# Editing a minibinder against a DUF4219 domain-containing protein

Target, a DUF4219 domain-containing protein from Neoarthrinium moseri: MEAVPCLLGSRNYMQWAVGLRLALQVLGLWYTIDSSCDFNTASDDPHSDKKLALAVIRGKLGIRILVYSWFAKSPRAIWVMGKMYGDMAPTAQLGLACALSEIQRVQYDSTAEFIDAFATLLRRMKVAGFEPMPWLLVERLIAATRMVFPELRARIECARMARNGRLPGFEEMALMLRGLEFARTNRG

Starting binder, 67 residues: SNLTQEEKDDIRLEELKAQAAEVQAKIDALWKIYRKNGSLTDAEKALYLALLDEKFSLYRQQIKVLS

Modelled complex:
């Protein structure tokens, strides 16, 4: 029990999972997680067992994972959450990569909403340890807005020339998009 | 051979994680080149995209092991 580390991420998931499973088995609590266990070990109070198992598992979550555990109300839910967060980098990065490839301006009611969604996606990618190189970010943003703002590529090239070939960052490109939207809505 | 399915899955998962770590090291090397030079050659960009594809292929395999 005392040898069970707090879960920090995929790096120590195996040590956490093995140690925690053993601790819960010693406490007679593993059945609260393993739904295939259909025995009646004759627990007199399964509700109290579930509360104790939940507390034991939560006590072994690192602070970054613990803050996300508030939605897990059963031992099985929090165990599954630990498994997902312990392997979070692959799952999170894959999901975020798919989201980046699929995000499109036309999916949003306004350019401001699109910019906010794209910015949120980038922040989540940084937290997950997956940040696209600037040239890939530029290409994705151009592709995501091509149907509404085909002129974005030209604006980016102009900015790059003004910066001795350096690519603009996301905030600069967001300003370009807001300007293009303003011009579009005031052209007529 | 006398391992439980969970133990077999754990071994396979660690192998996949080690392979993904090797791929990530190559991605990190390209990031180092990018930070130093401010750019990548077309060959380096192609390699970066191929390494990303390989990393995410390994991630899909890891997720499959975890079901």
């Amino acid at each position: 029990m005392e040898a069970v580390p707090c879960l920090l991420g995929s790096r120590n998931y195996m040590q956490w999972a093995v140690g925690l499973r053993l601790a819960l088995q010693v406490l007679g609590l593993w059945y609260t997680i393993d739904s295939s266990c259909d025995f009646n070990t004759a627990s007199d109070d399964p509700h109290s067992d579930k509360k104790l198992a939940l507390a034991v598992i939560r006590g072994k979550l690192g602070i970054r994972i613990l803050v996300y555990s508030w939605f897990a109300k059963s031992p099985r839910a929090i165990w599954v959450m630990g498994k997902m967060y312990g392997d979070m980098a692959p799952t999170a990065q894959l999901g975020l990569a798919c989201a980046l490839s699929e995000i499109q301006r036309v999916q949003y009611d306004s350019t401001a909403e699109f910019i906010d969604a794209f910015a949120t996606l980038l922040r989540r990618m940084k937290v997950a340890g997956f940040e696209p190189m600037p040239w890939l970010l530029v290409e994705r943003l151009i592709a995501a807005t091509r149907m509404v703002f085909p002129e974005l590529r030209a604006r980016i090239e102009c900015a790059r020339m003004a910066r001795n070939g350096r690519l603009p960052g996301f905030e600069e490109m967001a300003l370009m998009l807001r300007g293009l939207e303003f011009a579009r809505t005031n052209r007529g | 051979s006398n391992l439980t399915q969970e133990e077999k899955d754990d071994i396979r998962l660690e192998e996949l994680k080690a392979q993904a770590a090797e791929v990530q090291a190559k991605i990190d090397a390209l990031w180092k080149i990018y930070r130093k030079n401010g750019s990548l050659t077309d060959a380096e960009k192609a390699l970066y995209l191929a390494l990303l594809d390989e990393k995410f292929s390994l991630y899909r395999q890891q997720i499959k092991v975890l079901s």

The site is largely nonpolar. Target P90, T91, Q93, L94 and A97 form a helical patch facing the binder's second helix. Nearby, a target loop from F130 to M133 leads into P134, W135 and L136, which meet both binder helices and their connecting loop. All structures and binding effects here are computed, not measured.

Each trial edits the incumbent, the best binder so far.

## Trial 1: W31→F and I63→Y

The prediction for W31→F with I63→Y is much weaker binding. In helix 1, W31 covers target P132, M133 and P134; in helix 2, I63 meets target T91. The variant cannot be placed reliably, so either the smaller ring or the bulky tyrosine could be responsible.

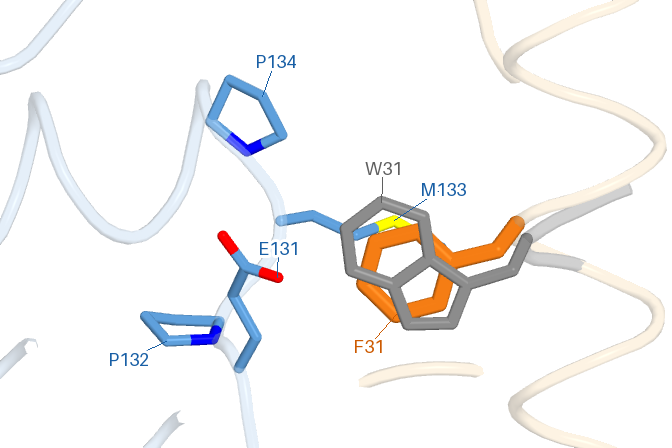
W31→F, overlaid on the earlier pose near target E131 to P134, with the old side chain gray, the new orange and target residues blue. The close-ups each come from a single predicted structure, whose polar contacts are dashed; some don't hold up in repeat predictions, and the text doesn't count them.

## Trial 2: D10→I and A29→E

The predicted interaction benefits from D10→I and A29→E, and the variant becomes the incumbent. Neither helix 1 position holds a steady contact before or after. Binder L13 gains one with target M84, so the effect may be indirect.

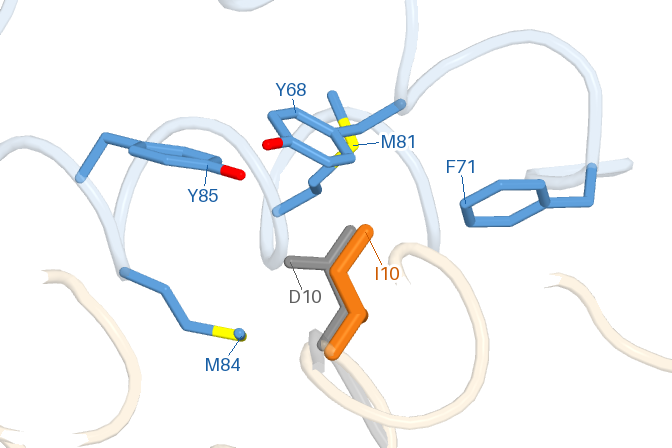
D10→I near target Y68, F71, M81, M84 and Y85, with the old binder overlaid on the new pose.

## Trial 3: L30→V and Y48→P

With L30→V and Y48→P, predicted affinity falls steeply. L30 in helix 1 only grazes target M133, whereas Y48 in helix 2 lies against target M133 and W135. No reliable placement emerges. Proline is the likelier cause, since it removes the ring and disrupts helical hydrogen bonding.

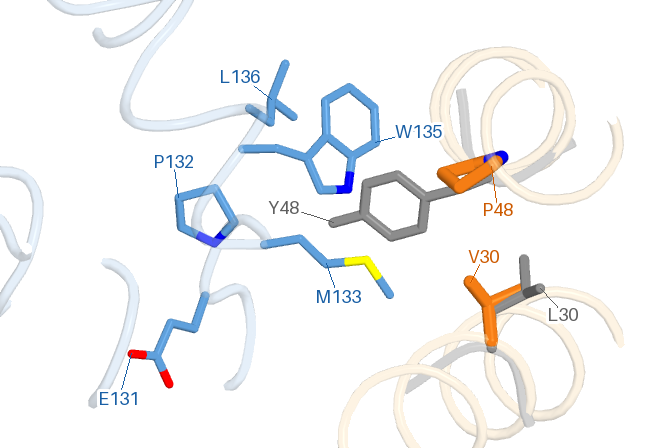
Y48→P and L30→V, overlaid on the earlier pose near target M133 and W135.

## Trial 4: K55→L and R60→M

Carrying K55→L and R60→M, the binder is expected to attach far less firmly, and its placement becomes uncertain. In helix 2, K55 hydrogen-bonds to target Q93 and R60 rests against target L94. Methionine could plausibly keep a nonpolar contact, but leucine's side chain cannot hydrogen-bond.

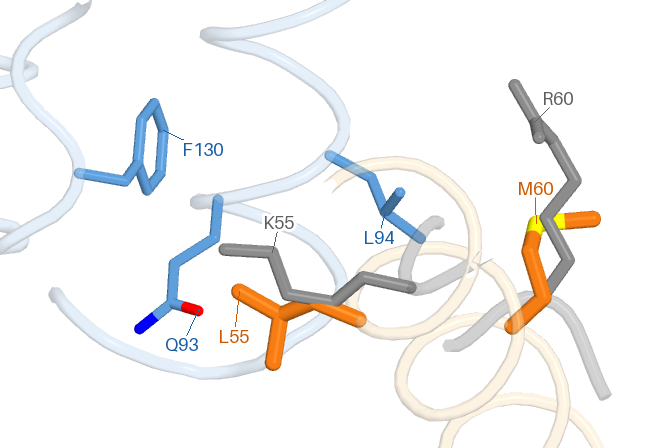
R60→M and K55→L beside target Q93, L94 and F130.

## Trial 5: L40→N and Q62→M

When you introduce L40→N and Q62→M, predicted affinity rises, and both are carried forward. In the loop, leucine's contact with target M133 gives way to a hydrogen bond from asparagine to target W135. In helix 2, methionine settles against target P90, which glutamine only brushed.

Binder Y48 also gains a hydrogen bond to the target M133 backbone, while binder W31 and Y34 reach target E131 and W135, respectively. Either edit could drive the gain.

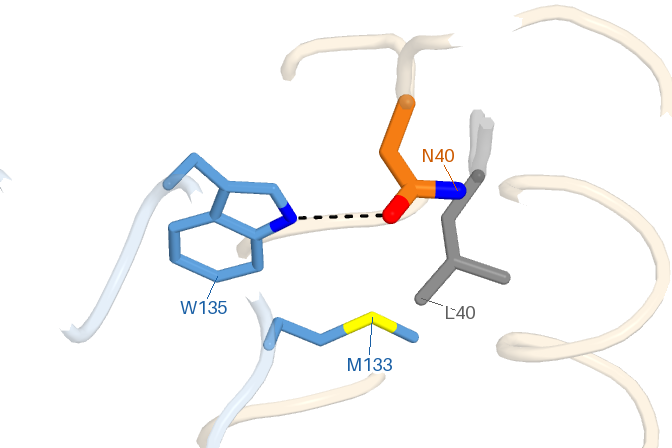
L40→N beside target M133 and W135.

## Trial 6: K55→Q and S67→W

K55→Q with S67→W is predicted to be much worse. The terminal position 67 makes no lasting contact with either side chain. Glutamine at 55 loses the bond to target Q93, suggesting that polarity is insufficient without lysine's reach or charge.

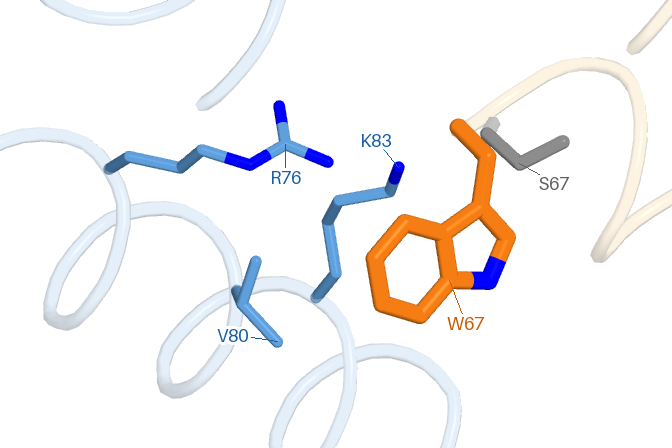
S67→W near target R76, V80 and K83, with the old binder overlaid on the new pose.

## Trial 7: Y59→H and M62→R

The modelled interaction is essentially unaffected by Y59→H and M62→R, so the incumbent stays. In helix 2, histidine keeps tyrosine's contact with target P90 and its hydrogen bond to target Q93, though it loses the packing against Q93. Arginine still meets target P90, probably through its aliphatic stem.

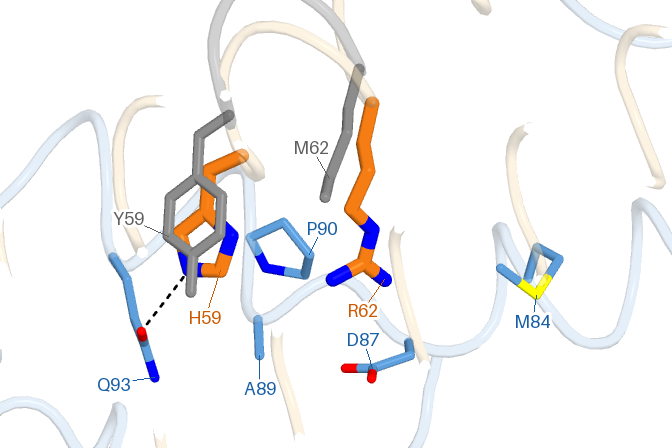
Y59→H and M62→R beside target M84, P90 and Q93.

## Trial 8: Y48→V and Y59→V

With Y48→V and Y59→V, computed affinity drops sharply. V48 still touches target M133 and W135, and V59 meets target P90 and L94, but both tyrosines' hydrogen bonds disappear. The binder moves, and its L49 leaves target L136. Nonpolar contact alone seems inadequate at one or both positions.

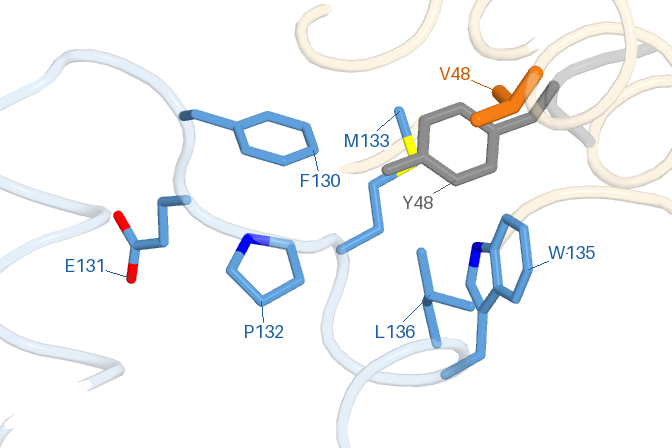
Y48→V beside target F130 to M133, W135 and L136.

## Trial 9: I10→D and E15→K

Carrying I10→D and E15→K in helix 1, the binder should attach about as firmly as before, by prediction, and the incumbent stays. I10, now modelled against target A77 and V80, loses those contacts on reverting to aspartate. Position 15 has none either way. The isoleucine therefore looks dispensable.

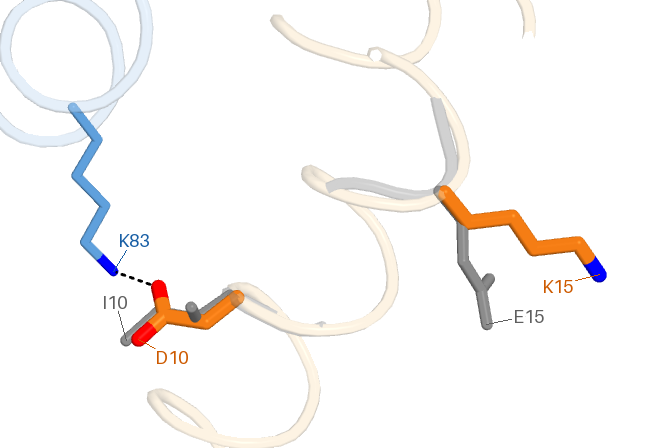
I10→D and E15→K with target K83, the old binder overlaid on the new pose.

## Trial 10: L13→M and K17→E

When you introduce L13→M and K17→E in helix 1, predicted affinity holds, and neither is kept. M13 meets target M84, where L13 has no steady contact in this comparison. Position 17 exchanges a glancing contact with target D87 for one with target K83, and binder N40 adds packing against target W135. These contacts apparently add little.

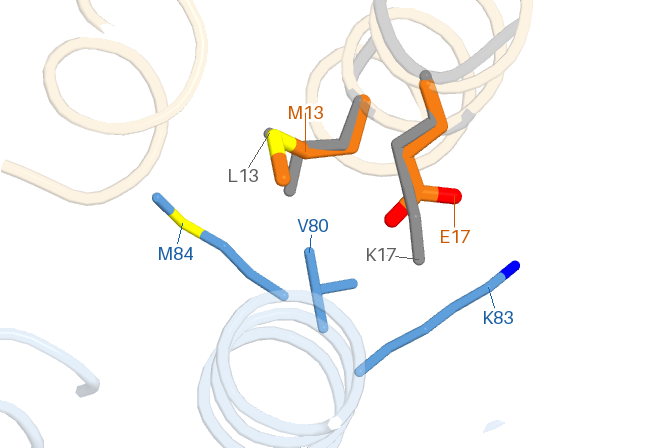
K17→E and L13→M near target V80, K83 and M84, with the old binder overlaid on the new pose.

## Trial 11: D9→V and K55→A

The computed verdict on D9→V with K55→A is much worse. Position 9 in helix 1 stays free of the target. Alanine at 55 cannot bond to target Q93, and the binder repositions, again implicating the lost lysine.

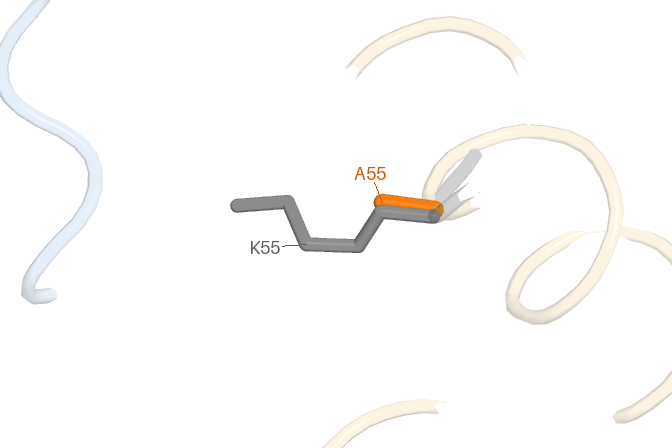
K55→A, with the old binder overlaid on the new pose and no target residue close enough to draw.

## Trial 12: E7→M and L66→A

The predicted interaction improves with E7→M and L66→A, giving a new incumbent. Position 7 in helix 1 makes no persistent contact either way. At the end of helix 2, alanine gives up leucine's contact with target Y85. The binder adjusts its position, but the contacts do not explain the gain.

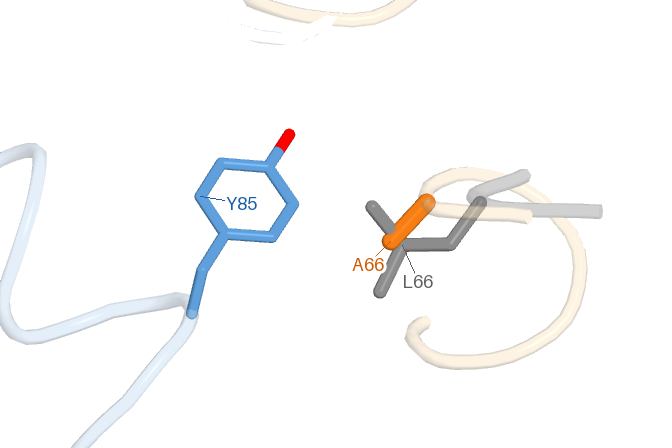
L66→A near target Y85, with the old binder overlaid on the new pose.

## Trial 13: E6→D and R60→N

With E6→D and R60→N, predicted affinity stays about where it was, and the incumbent stands. In helix 1, D6 forms a salt bridge with target K83, where E6 had no steady partner. N60 only skims target L94. Either both changes matter little or they cancel.

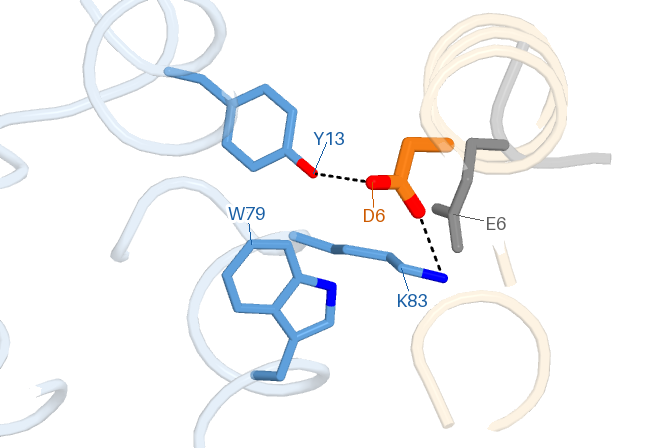
E6→D near target Y13, W79 and K83, with the old binder overlaid on the new pose.

## Trial 14: E6→L and Y34→R

Carrying E6→L and Y34→R, the binder is predicted to hold far less firmly. It shifts, and L6 meets target Y68 and F71. Late in helix 1, arginine keeps tyrosine's contact with target P134 but loses target M133. A flexible, charged chain probably covers this nonpolar surface less well than a ring.

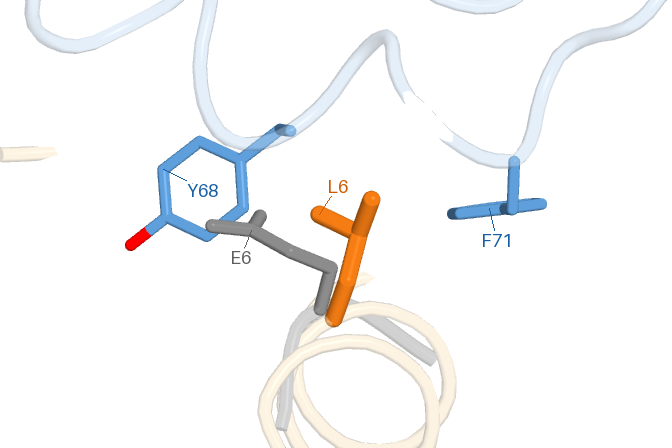
E6→L near target Y68 and F71, with the old binder overlaid on the new pose.

## Trial 15: M7→R and Y48→L

When you introduce M7→R and Y48→L, modelled affinity falls steeply. Position 7 remains unengaged. L48 touches target M133 and W135 but lacks the hydroxyl that bonds to the M133 backbone. As with valine, the binder moves and its L49 leaves target L136, suggesting that tyrosine sets the alignment.

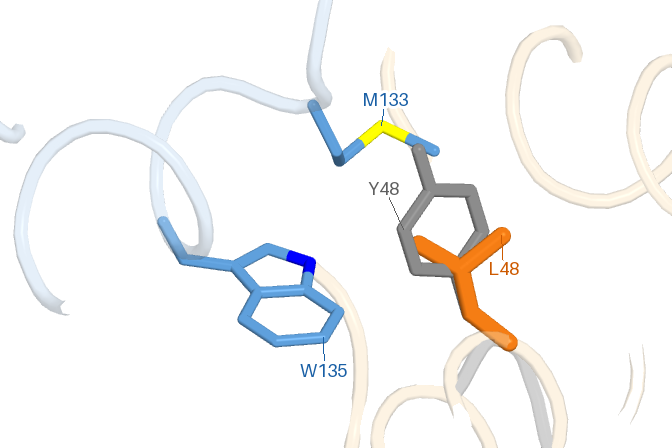
Y48→L beside target M133 and W135, with the old binder overlaid on the new pose.

## Trial 16: L52→Q and K55→T

The prediction for L52→Q with K55→T is much weaker binding. In helix 2, polar Q52 abandons leucine's contact with target F130 and only grazes target L136, while T55 loses the bond to target Q93. The binder slides, and its F56 also leaves Q93. New contacts from binder Y59 to target Q93 and L94, and from binder I63 to target P90, apparently fail to compensate.

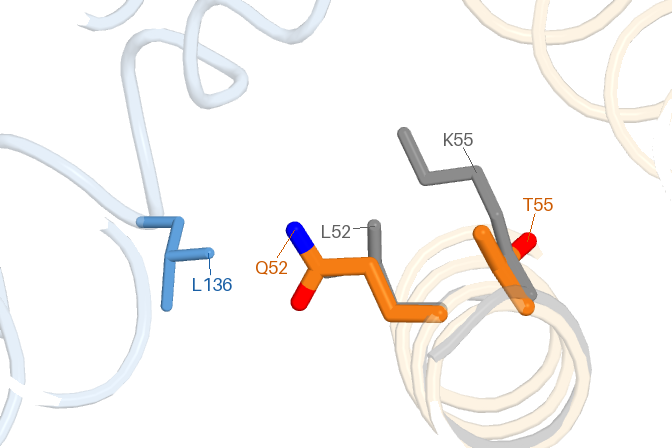
L52→Q and K55→T with target L136, the old binder overlaid on the new pose.

## Trial 17: L30→F and L49→M

The computed interaction suffers badly with L30→F and L49→M. F30 still only brushes target M133, and M49 in helix 2 keeps leucine's contacts with target W135 and L136. Binder N40 gains packing against W135, but binder Y48 loses its bond to the target M133 backbone. That indirect loss may explain the decline.

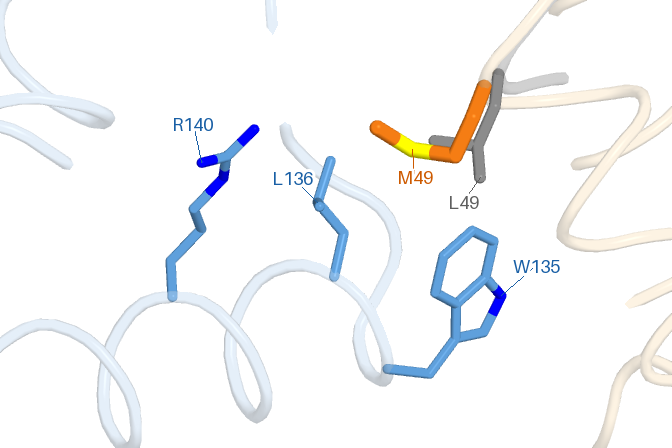
L49→M beside target W135, L136 and R140.

## Trial 18: D9→A and F56→P

With D9→A and F56→P, predicted affinity drops sharply. Position 9 again lacks contacts. F56 spans target Q93, L94, A97 and F130; proline keeps only A97 and probably distorts helix 2. The displaced binder brings its Q24 into a hydrogen bond with the target G129 backbone and its Y48 against target L136, without rescuing the result.

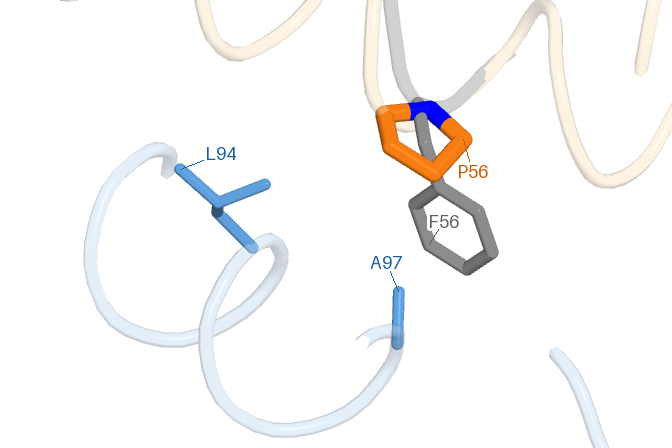
F56→P near target L94 and A97, with the old binder overlaid on the new pose.

## The resulting design

The overall best comes from trial 12 and carries E7→M, D10→I, A29→E, L40→N, Q62→M and L66→A. It is predicted to bind far better than the starting binder, with a confidently modelled interface.

Final binder: SNLTQEMKDIIRLEELKAQAAEVQAKIDELWKIYRKNGSNTDAEKALYLALLDEKFSLYRQMIKVAS

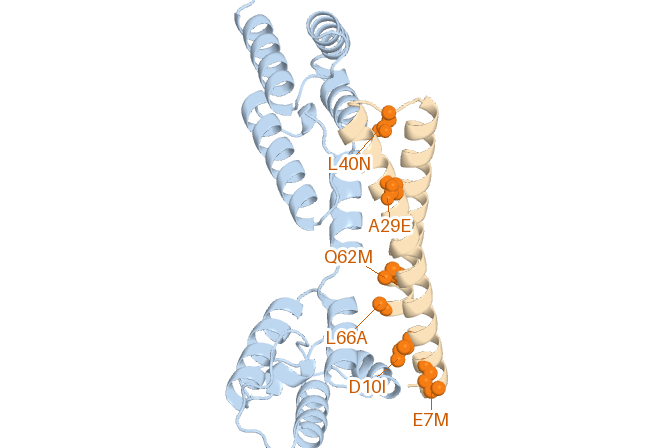
The final complex, with the target pale blue, the binder pale orange and side chains that differ from the start as orange spheres.

## What the target wants

The predictions favor broad nonpolar coverage held in place by hydrogen bonds, although paired edits leave each residue's share uncertain. On the binder, aromatic W31 and Y34 cover the target around M133 and P134, L49 meets target W135 and L136, and L52 meets target F130. The ring of F56 bridges target F130 and the helical patch.

The best-supported polar choices are binder Y48, bonded to the target M133 backbone, and binder K55, bonded to target Q93. Every variant replacing either is predicted to be much worse. Binder N40, bonded to target W135, arrives in a favorable pair with M62. Beside target P90, the binder tolerates a polar ring at 59 and a long side chain at 62.

The predictions argue against proline in helix 2, against removing the interface rings, and against even mild neighboring edits that disturb the Y48 hydrogen bond. Extra contacts from early helix 1 bring no dependable benefit.